User: The target is an XRE family transcriptional regulator from Bacillaceae, possibly just one domain of it: MIRNRLAIVMAEKGIKSVSELQRIIDDKGLSISRRTLDKFYNNKNNNVSYDTLETLCHALDIELHELLALGK

The starting binder is a nanobody: EVQLQESGGGLVQAGGSLRLSCAASGSIAGINRMGWYRQAPGKQREVVAVIVGDHMTAYVDSVKGRFTISRDNAKNTVYLQMNSLKPEDTAVYYCNVVMGDDGGEQEWGKGTLVTVSS

A model of the two together, with the target as the first chain:
Amino acid sequence: MIRNRLAIVMAEKGIKSVSELQRIIDDKGLSISRRTLDKFYNNKNNNVSYDTLETLCHALDIELHELLALGK
Amino acid sequence: EVQLQESGGGLVQAGGSLRLSCAASGSIAGINRMGWYRQAPGKQREVVAVIVGDHMTAYVDSVKGRFTISRDNAKNTVYLQMNSLKPEDTAVYYCNVVMGDDGGEQEWGKGTLVTVSS
Repeated sequence: MIRNRLAIVMAEKGIKSVSELQRIIDDKGLSISRRTLDKFYNNKNNNVSYDTLETLCHALDIELHELLALGK
Repeated sequence: EVQLQESGGGLVQAGGSLRLSCAASGSIAGINRMGWYRQAPGKQREVVAVIVGDHMTAYVDSVKGRFTISRDNAKNTVYLQMNSLKPEDTAVYYCNVVMGDDGGEQEWGKGTLVTVSS
């Protein structure tokens, strides 16, 4: 099972909301639509583009395994 | 505004279990992110577990597989089941909800002390 870790990463970094995360992404010159970000945050996506994953990892300064983890 | 009150803390031997409860003064059904944090003496408050929506849970690595966060909307309560407790889990535990427009507002409980003896 793939575990979506976005909410815990946000909590670890003191990011309180999807709106705050959107501002961080925008401030770094990156782009994700709010709809895509909301779906990923709420784990409502059945698929996710590599571009979305790369953007989130860059915006949060994390590795992919910190964002999505396989297993437990 | 929602007010939060934690309970269920106490003294427990290593290897033991505790269940923390966080009672909310109002409905939690519309609250999107809730979590448990802890603060050990001399340390910064750190996140332990979060729940997004009704069922999406995530944990810091140090508690993964030992702790379980859950919510009961009918009782307006968030739980943290803590199993296989270790002395390093000793801390004041706080529950947290994130609410408001775009999730920008937070409320915190007053905390409940958990002490794990070796």

Where does it sit?

Advisor: Every structure and binding outcome here comes from a prediction model, not from measurement. Numbering runs sequentially along each chain, without an antibody scheme.

The binder's V47, V50, A58 and V60 cover a helical patch around the target's I8, while V52 and M56 in CDR2 lie against the target's Y41, N4 and N43. Framework D61 forms a salt bridge with the target's R5. In CDR1, N32 and R33 hydrogen-bond to the target's N42 and I15. CDR3 reaches the target's K16, S19 and R34.

User: What does R33Y do in CDR1?

Advisor: It ranks lower than the starting design. R33 donates a hydrogen bond to the backbone of the target's I15, and with tyrosine the model cannot place the binder confidently. A rigid ring may struggle to reproduce that bond, so the parent stays.

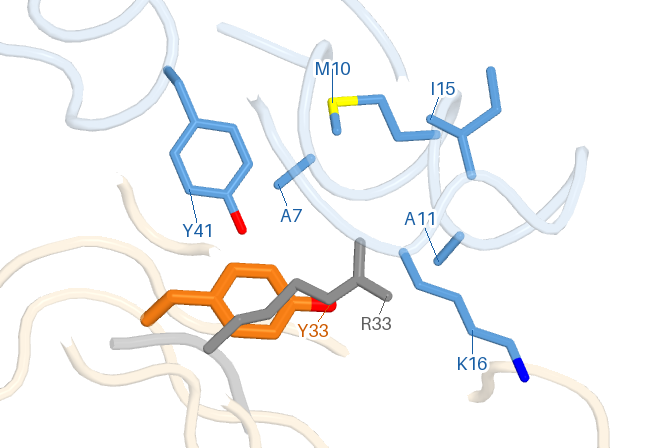
R33Y near the target's A11, I15 and K16, with the old side chain gray, the new one orange and target residues blue. Each close-up shows one of several predicted models, with close polar atoms joined by dashes; a bond that most other predictions lack is treated as absent in the text.

User: And R33L?

Advisor: The calculation disfavors it, again without a reliable pose. Leucine has no side-chain donor for the target's I15 backbone, which suggests that hydrophobic bulk does not replace arginine in this parent.

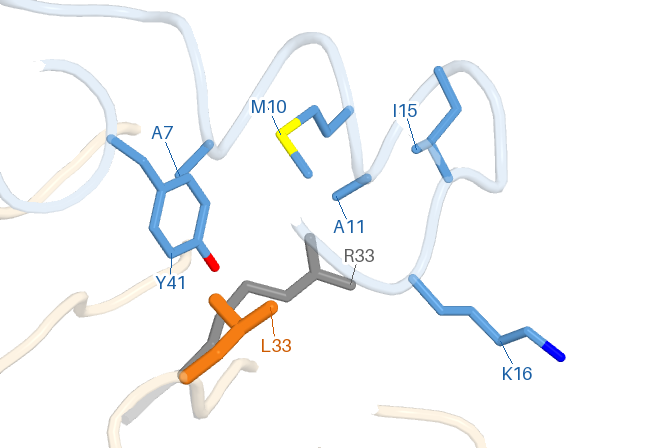
R33L, laid onto the earlier pose, near the target's A11, I15 and K16.

User: What about G103Y in CDR3?

Advisor: This is a poorer predicted binder. G103 only grazes the target's K16 and S17, and the tyrosine design has no dependable pose. The loop may not accommodate a large ring, but the contacts cannot establish that.

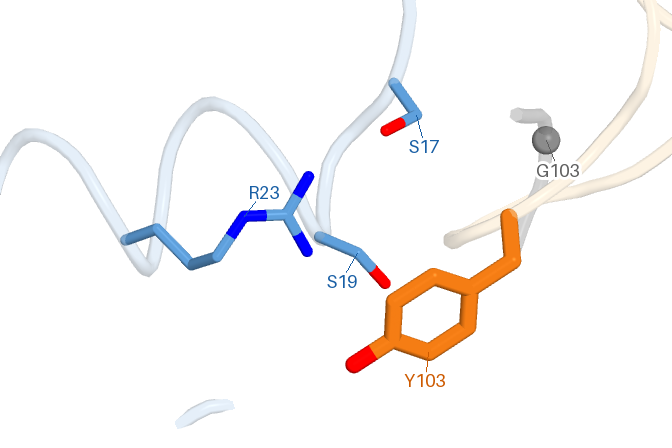
G103Y, laid onto the earlier pose, with the target's S17, S19 and R23.

User: How does V98Q fare, also in CDR3?

Advisor: The edit is predicted to be harmful. V98 just brushes the target's K16, yet glutamine leaves the placement uncertain. A compact nonpolar side chain may suit the hydrocarbon stem of that lysine better than an amide does.

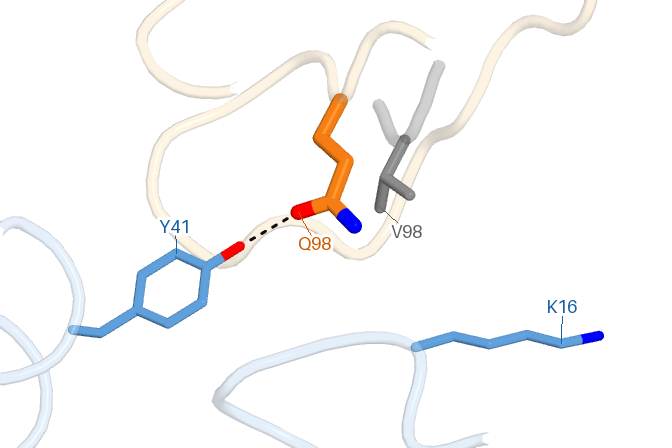
V98Q beside the target's K16 and Y41.

User: What happens with M56F/Y59E in CDR2?

Advisor: The modelled interface improves greatly, and this design becomes the parent. F56 packs against the target's N4 and N43 as methionine did, but offers their amides a flat, rigid face. E59 gives up tyrosine's backbone hydrogen bond to the target's R5 and sits loosely near R3 and I8.

Elsewhere, the binder's D61 gains a salt bridge to the target's R3, V52 gains packing on N42, and D101 gains a backbone hydrogen bond to S19. The binder's V47 loses contact with I8 and E12. The binder seems to settle differently, and neither edit can take the credit alone.

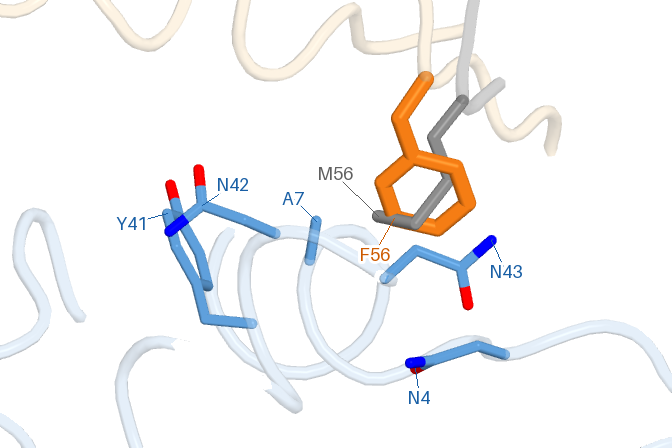
M56F among the target's N4, Y41, N42 and N43.

User: What about D101E/Q106D in CDR3?

Advisor: The pair ranks higher and is carried forward. D106 keeps glutamine's packing on the target's K16 and adds a salt bridge, a natural match for lysine. E101 holds no steady contact, whereas D101 had hydrogen bonds to the target's S19 and a salt bridge with R34. The new charge pair is a plausible source of the gain, though the edits are not tested separately.

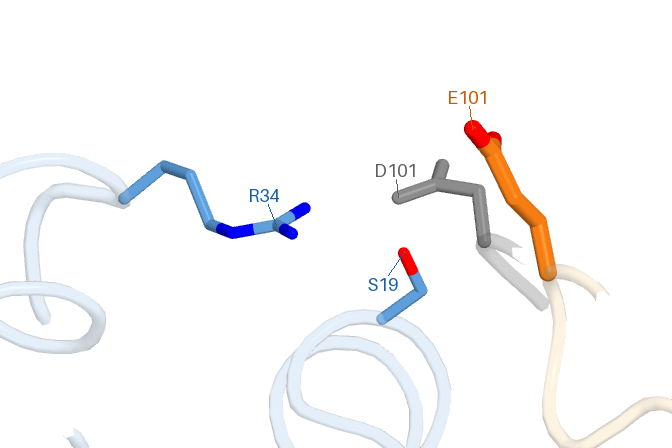
D101E with the target's S19 and R34.

User: How does F56G/E59Y compare?

Advisor: The modelled interface deteriorates, so the parent is kept. Glycine loses the packing on the target's N4 and hardly reaches N43, while the restored Y59 only skims R5 and I8. The binder's N32 regains its hydrogen bond to the target's N42, but V52 loses its packing there and D61 loses its bridge to R3. Removing the ring probably leaves a gap, although the lost negative charge at 59 could also matter.

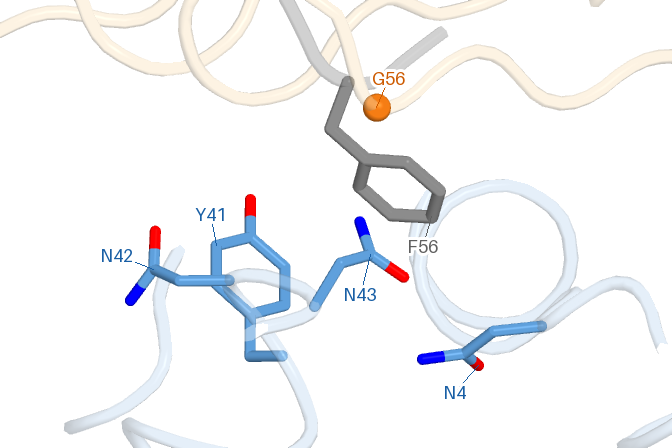
F56G with the target's N4, N42 and N43.

User: And V98E?

Advisor: It is a much poorer predicted binder. In this parent V98 packs on the target's K16, while glutamate only brushes K16, S17 and Y41 and forms no salt bridge. A hydrogen bond from the binder's N32 to the target's N42 does not compensate. Together with V98Q, this suggests that position 98 suits nonpolar packing, even beside a positive charge.

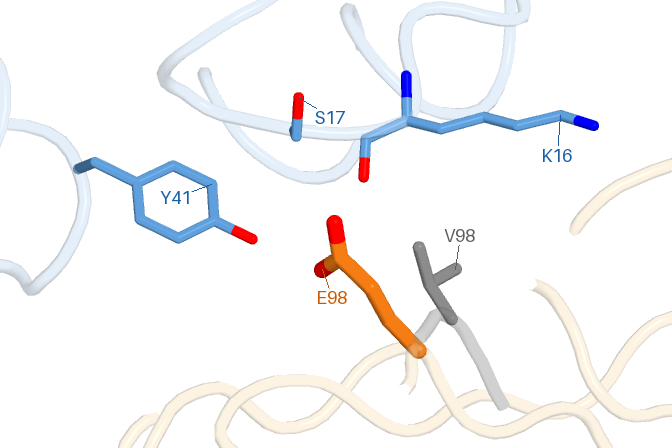
V98E near the target's K16, S17 and Y41.

User: What does N32E/F56L give?

Advisor: The design ranks lower. In CDR1, E32 packs on the target's Y41, which asparagine only grazed. L56 keeps the target's N43 but trades N4 for N42, and the binder's V52 loses its own contact with N42. Leucine may span this patch less well than phenylalanine, but the new charge at 32 could share the blame.

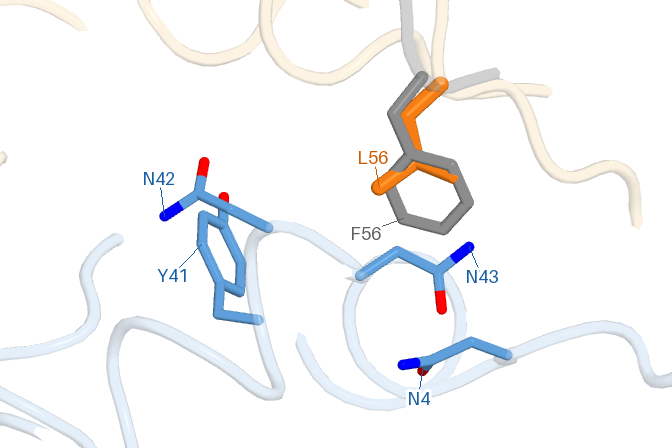
F56L among the target's N4, N42 and N43.

User: What about G104P in CDR3?

Advisor: The calculation favors it, making it the new parent. Glycine scarcely met the target's K16, whereas proline packs on K16, S17 and E20. The binder's E101 now engages too, hydrogen-bonding through its backbone to the target's S17, and both packing on S19 and bonding to its backbone. Proline adds nonpolar surface and restricts the chain, so it may hold the loop in a shape that fits.

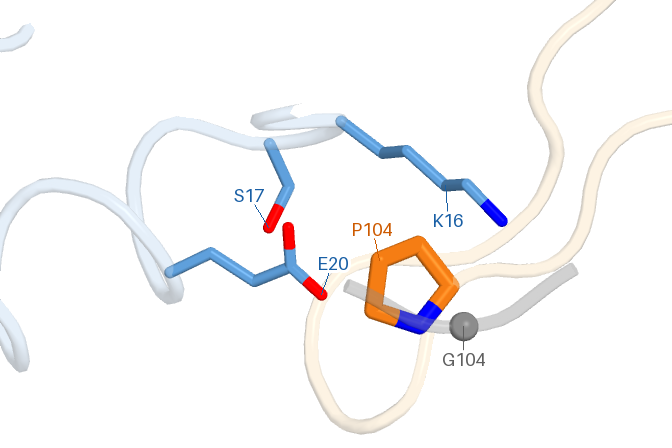
G104P against the target's K16, S17 and E20.

User: And E101S/P104D?

Advisor: The modelled interface deteriorates sharply. In the parent, E101 bonds to the target's S17, V18 and S19 and forms a salt bridge with R34, but the short, neutral serine keeps no steady contact. D104 retains only a glancing touch on the target's K16. The binder's D102 also swaps its hydrogen bond to S19 for a backbone bond to S17. Charge and loop rigidity change together, so their shares are unclear.

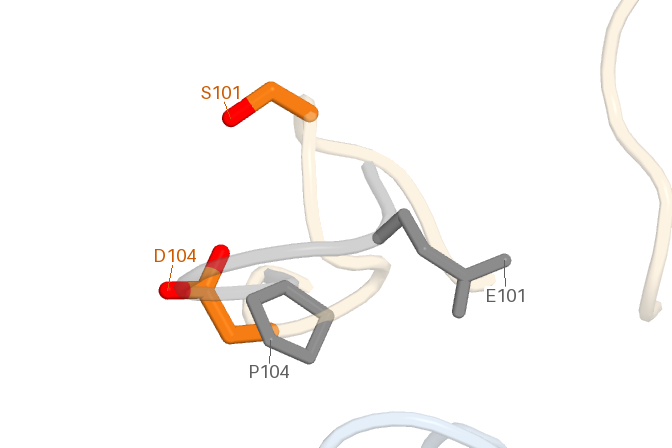
E101S/P104D, with the old binder laid onto the new pose and no target residue close enough to draw.

User: What does M99W do in the same loop?

Advisor: It is predicted to be very harmful. Neither methionine nor tryptophan contacts the target steadily, yet the binder's R33 and P104 both lose their packing on the target's K16, and D102 loses its hydrogen bond to S19. The effect appears indirect, perhaps because the bulky ring reshapes CDR3.

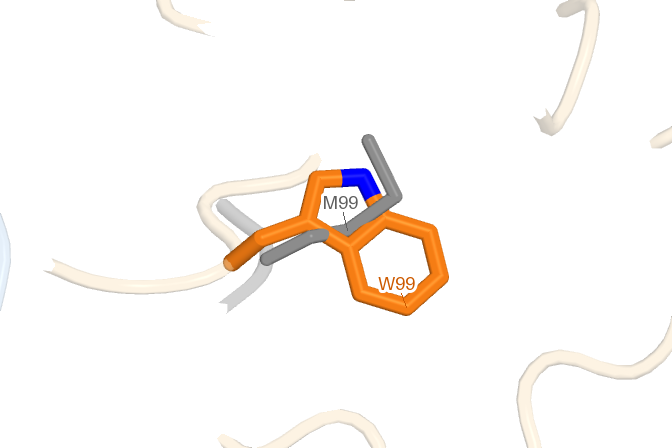
M99W, with no target residue close enough to draw.

User: How does R33Y/G103E fare?

Advisor: It ranks about level with the parent, which is retained. Y33 only brushes the target's A11 and Y41, giving up arginine's packing on A11 and K16 and its bond to I15. E103 has no steady contact, where glycine grazed the target's R23. The binder's N32 gains a hydrogen bond to N42, while V50 loses A7.

R33Y alone ranked lower in the starting design, so arginine's importance seems to depend on context. The remodelled interface or E103 may offset its loss, but the contacts do not settle this.

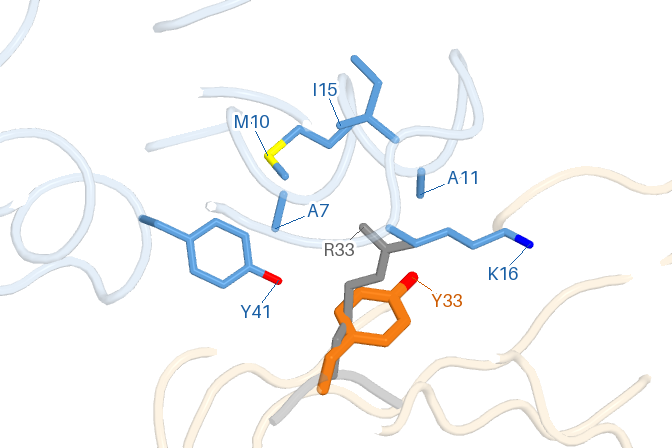
R33Y near the target's A11, I15, K16 and Y41.

User: What about M99W/E105D in CDR3?

Advisor: The calculation strongly disfavors it. W99 now just reaches the target's K16, and position 105 has no steady contact with either acid. The binder's R33, E101 and D102 lose contacts with the target's K16, S17 and S19, respectively. This resembles M99W alone, so tryptophan is the likely cause, and the shorter acid does not rescue it.

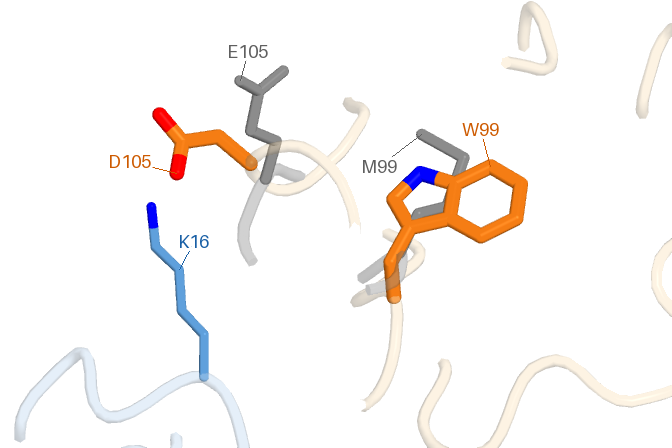
M99W/E105D with the target's K16.

User: And M34A/D102K?

Advisor: This design ranks far lower. Position 34 in CDR1 has no steady target contact before or after. In CDR3, D102 hydrogen-bonds to the target's S19 and by now pairs with R23, and lysine does neither. The binder's E101 loses bonds to S17 and S19, and R33 leaves K16, though N32 gains a bond to Y41. Repulsion from the target's arginines is a reasonable explanation, but alanine may also weaken the nanobody's internal packing.

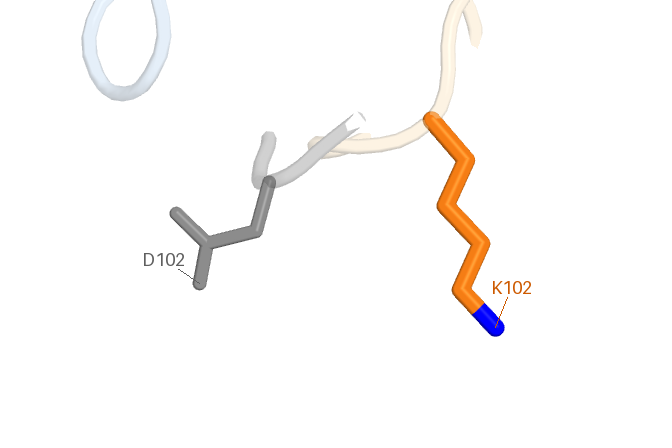
D102K, with the old binder laid onto the new pose and no target residue close enough to draw.

User: What happens with V50R/F56I in CDR2?

Advisor: The result is a far poorer predicted binder, with no trustworthy pose. In the parent, V50 packs on the target's A7 and I8, and F56 on N4 and N43. Arginine would bring a long, charged chain to a nonpolar patch, and isoleucine lacks the flat ring. Either could contribute.

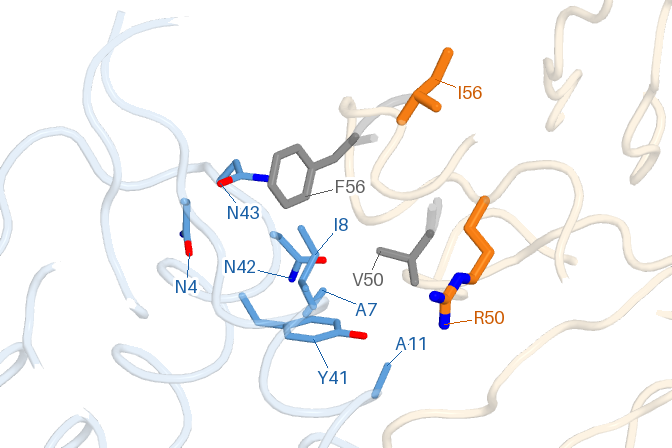
V50R/F56I with the target's N4, A7, I8 and N43.

User: Which design is best overall?

Advisor: The one carrying M56F/Y59E/D101E/G104P/Q106D, which ranks far above the start and has a confidently predicted interface.

Its sequence is: EVQLQESGGGLVQAGGSLRLSCAASGSIAGINRMGWYRQAPGKQREVVAVIVGDHFTAEVDSVKGRFTISRDNAKNTVYLQMNSLKPEDTAVYYCNVVMGEDGPEDEWGKGTLVTVSS

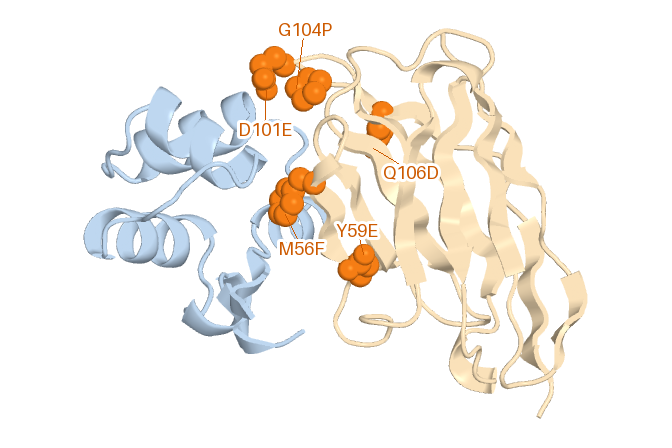
The final complex, with the target pale blue, the binder pale orange and side chains that differ from the start as orange spheres.

User: So what does this target want from a binder?

Advisor: The predictions favor small nonpolar side chains at 47, 50, 58 and 60 over the target's A7, I8 and A11, with V52 against Y41 and N42. The best design adds an aromatic ring at 56 across the target's N4 and N43, introduced together with E59, and pairs D61 with the target's R3.

Around the target's K16, the predictions favor valine at 98 and proline at 104 for packing, with aspartate at 106 as a charge partner. Acids at 101 and 102 hydrogen-bond around the target's S19 and pair with R34 and R23. Arginine at 33 reaches the target's I15 backbone, though it is not indispensable in every design.

The calculation argues against glutamine or glutamate at 98, tryptophan at 99 and, in the starting design, tyrosine at 103. With less certainty, since these edits come in pairs, it also disfavors positive charge at 50 or 102, a short neutral residue at 101, and replacing the ring at 56 with glycine, leucine or isoleucine.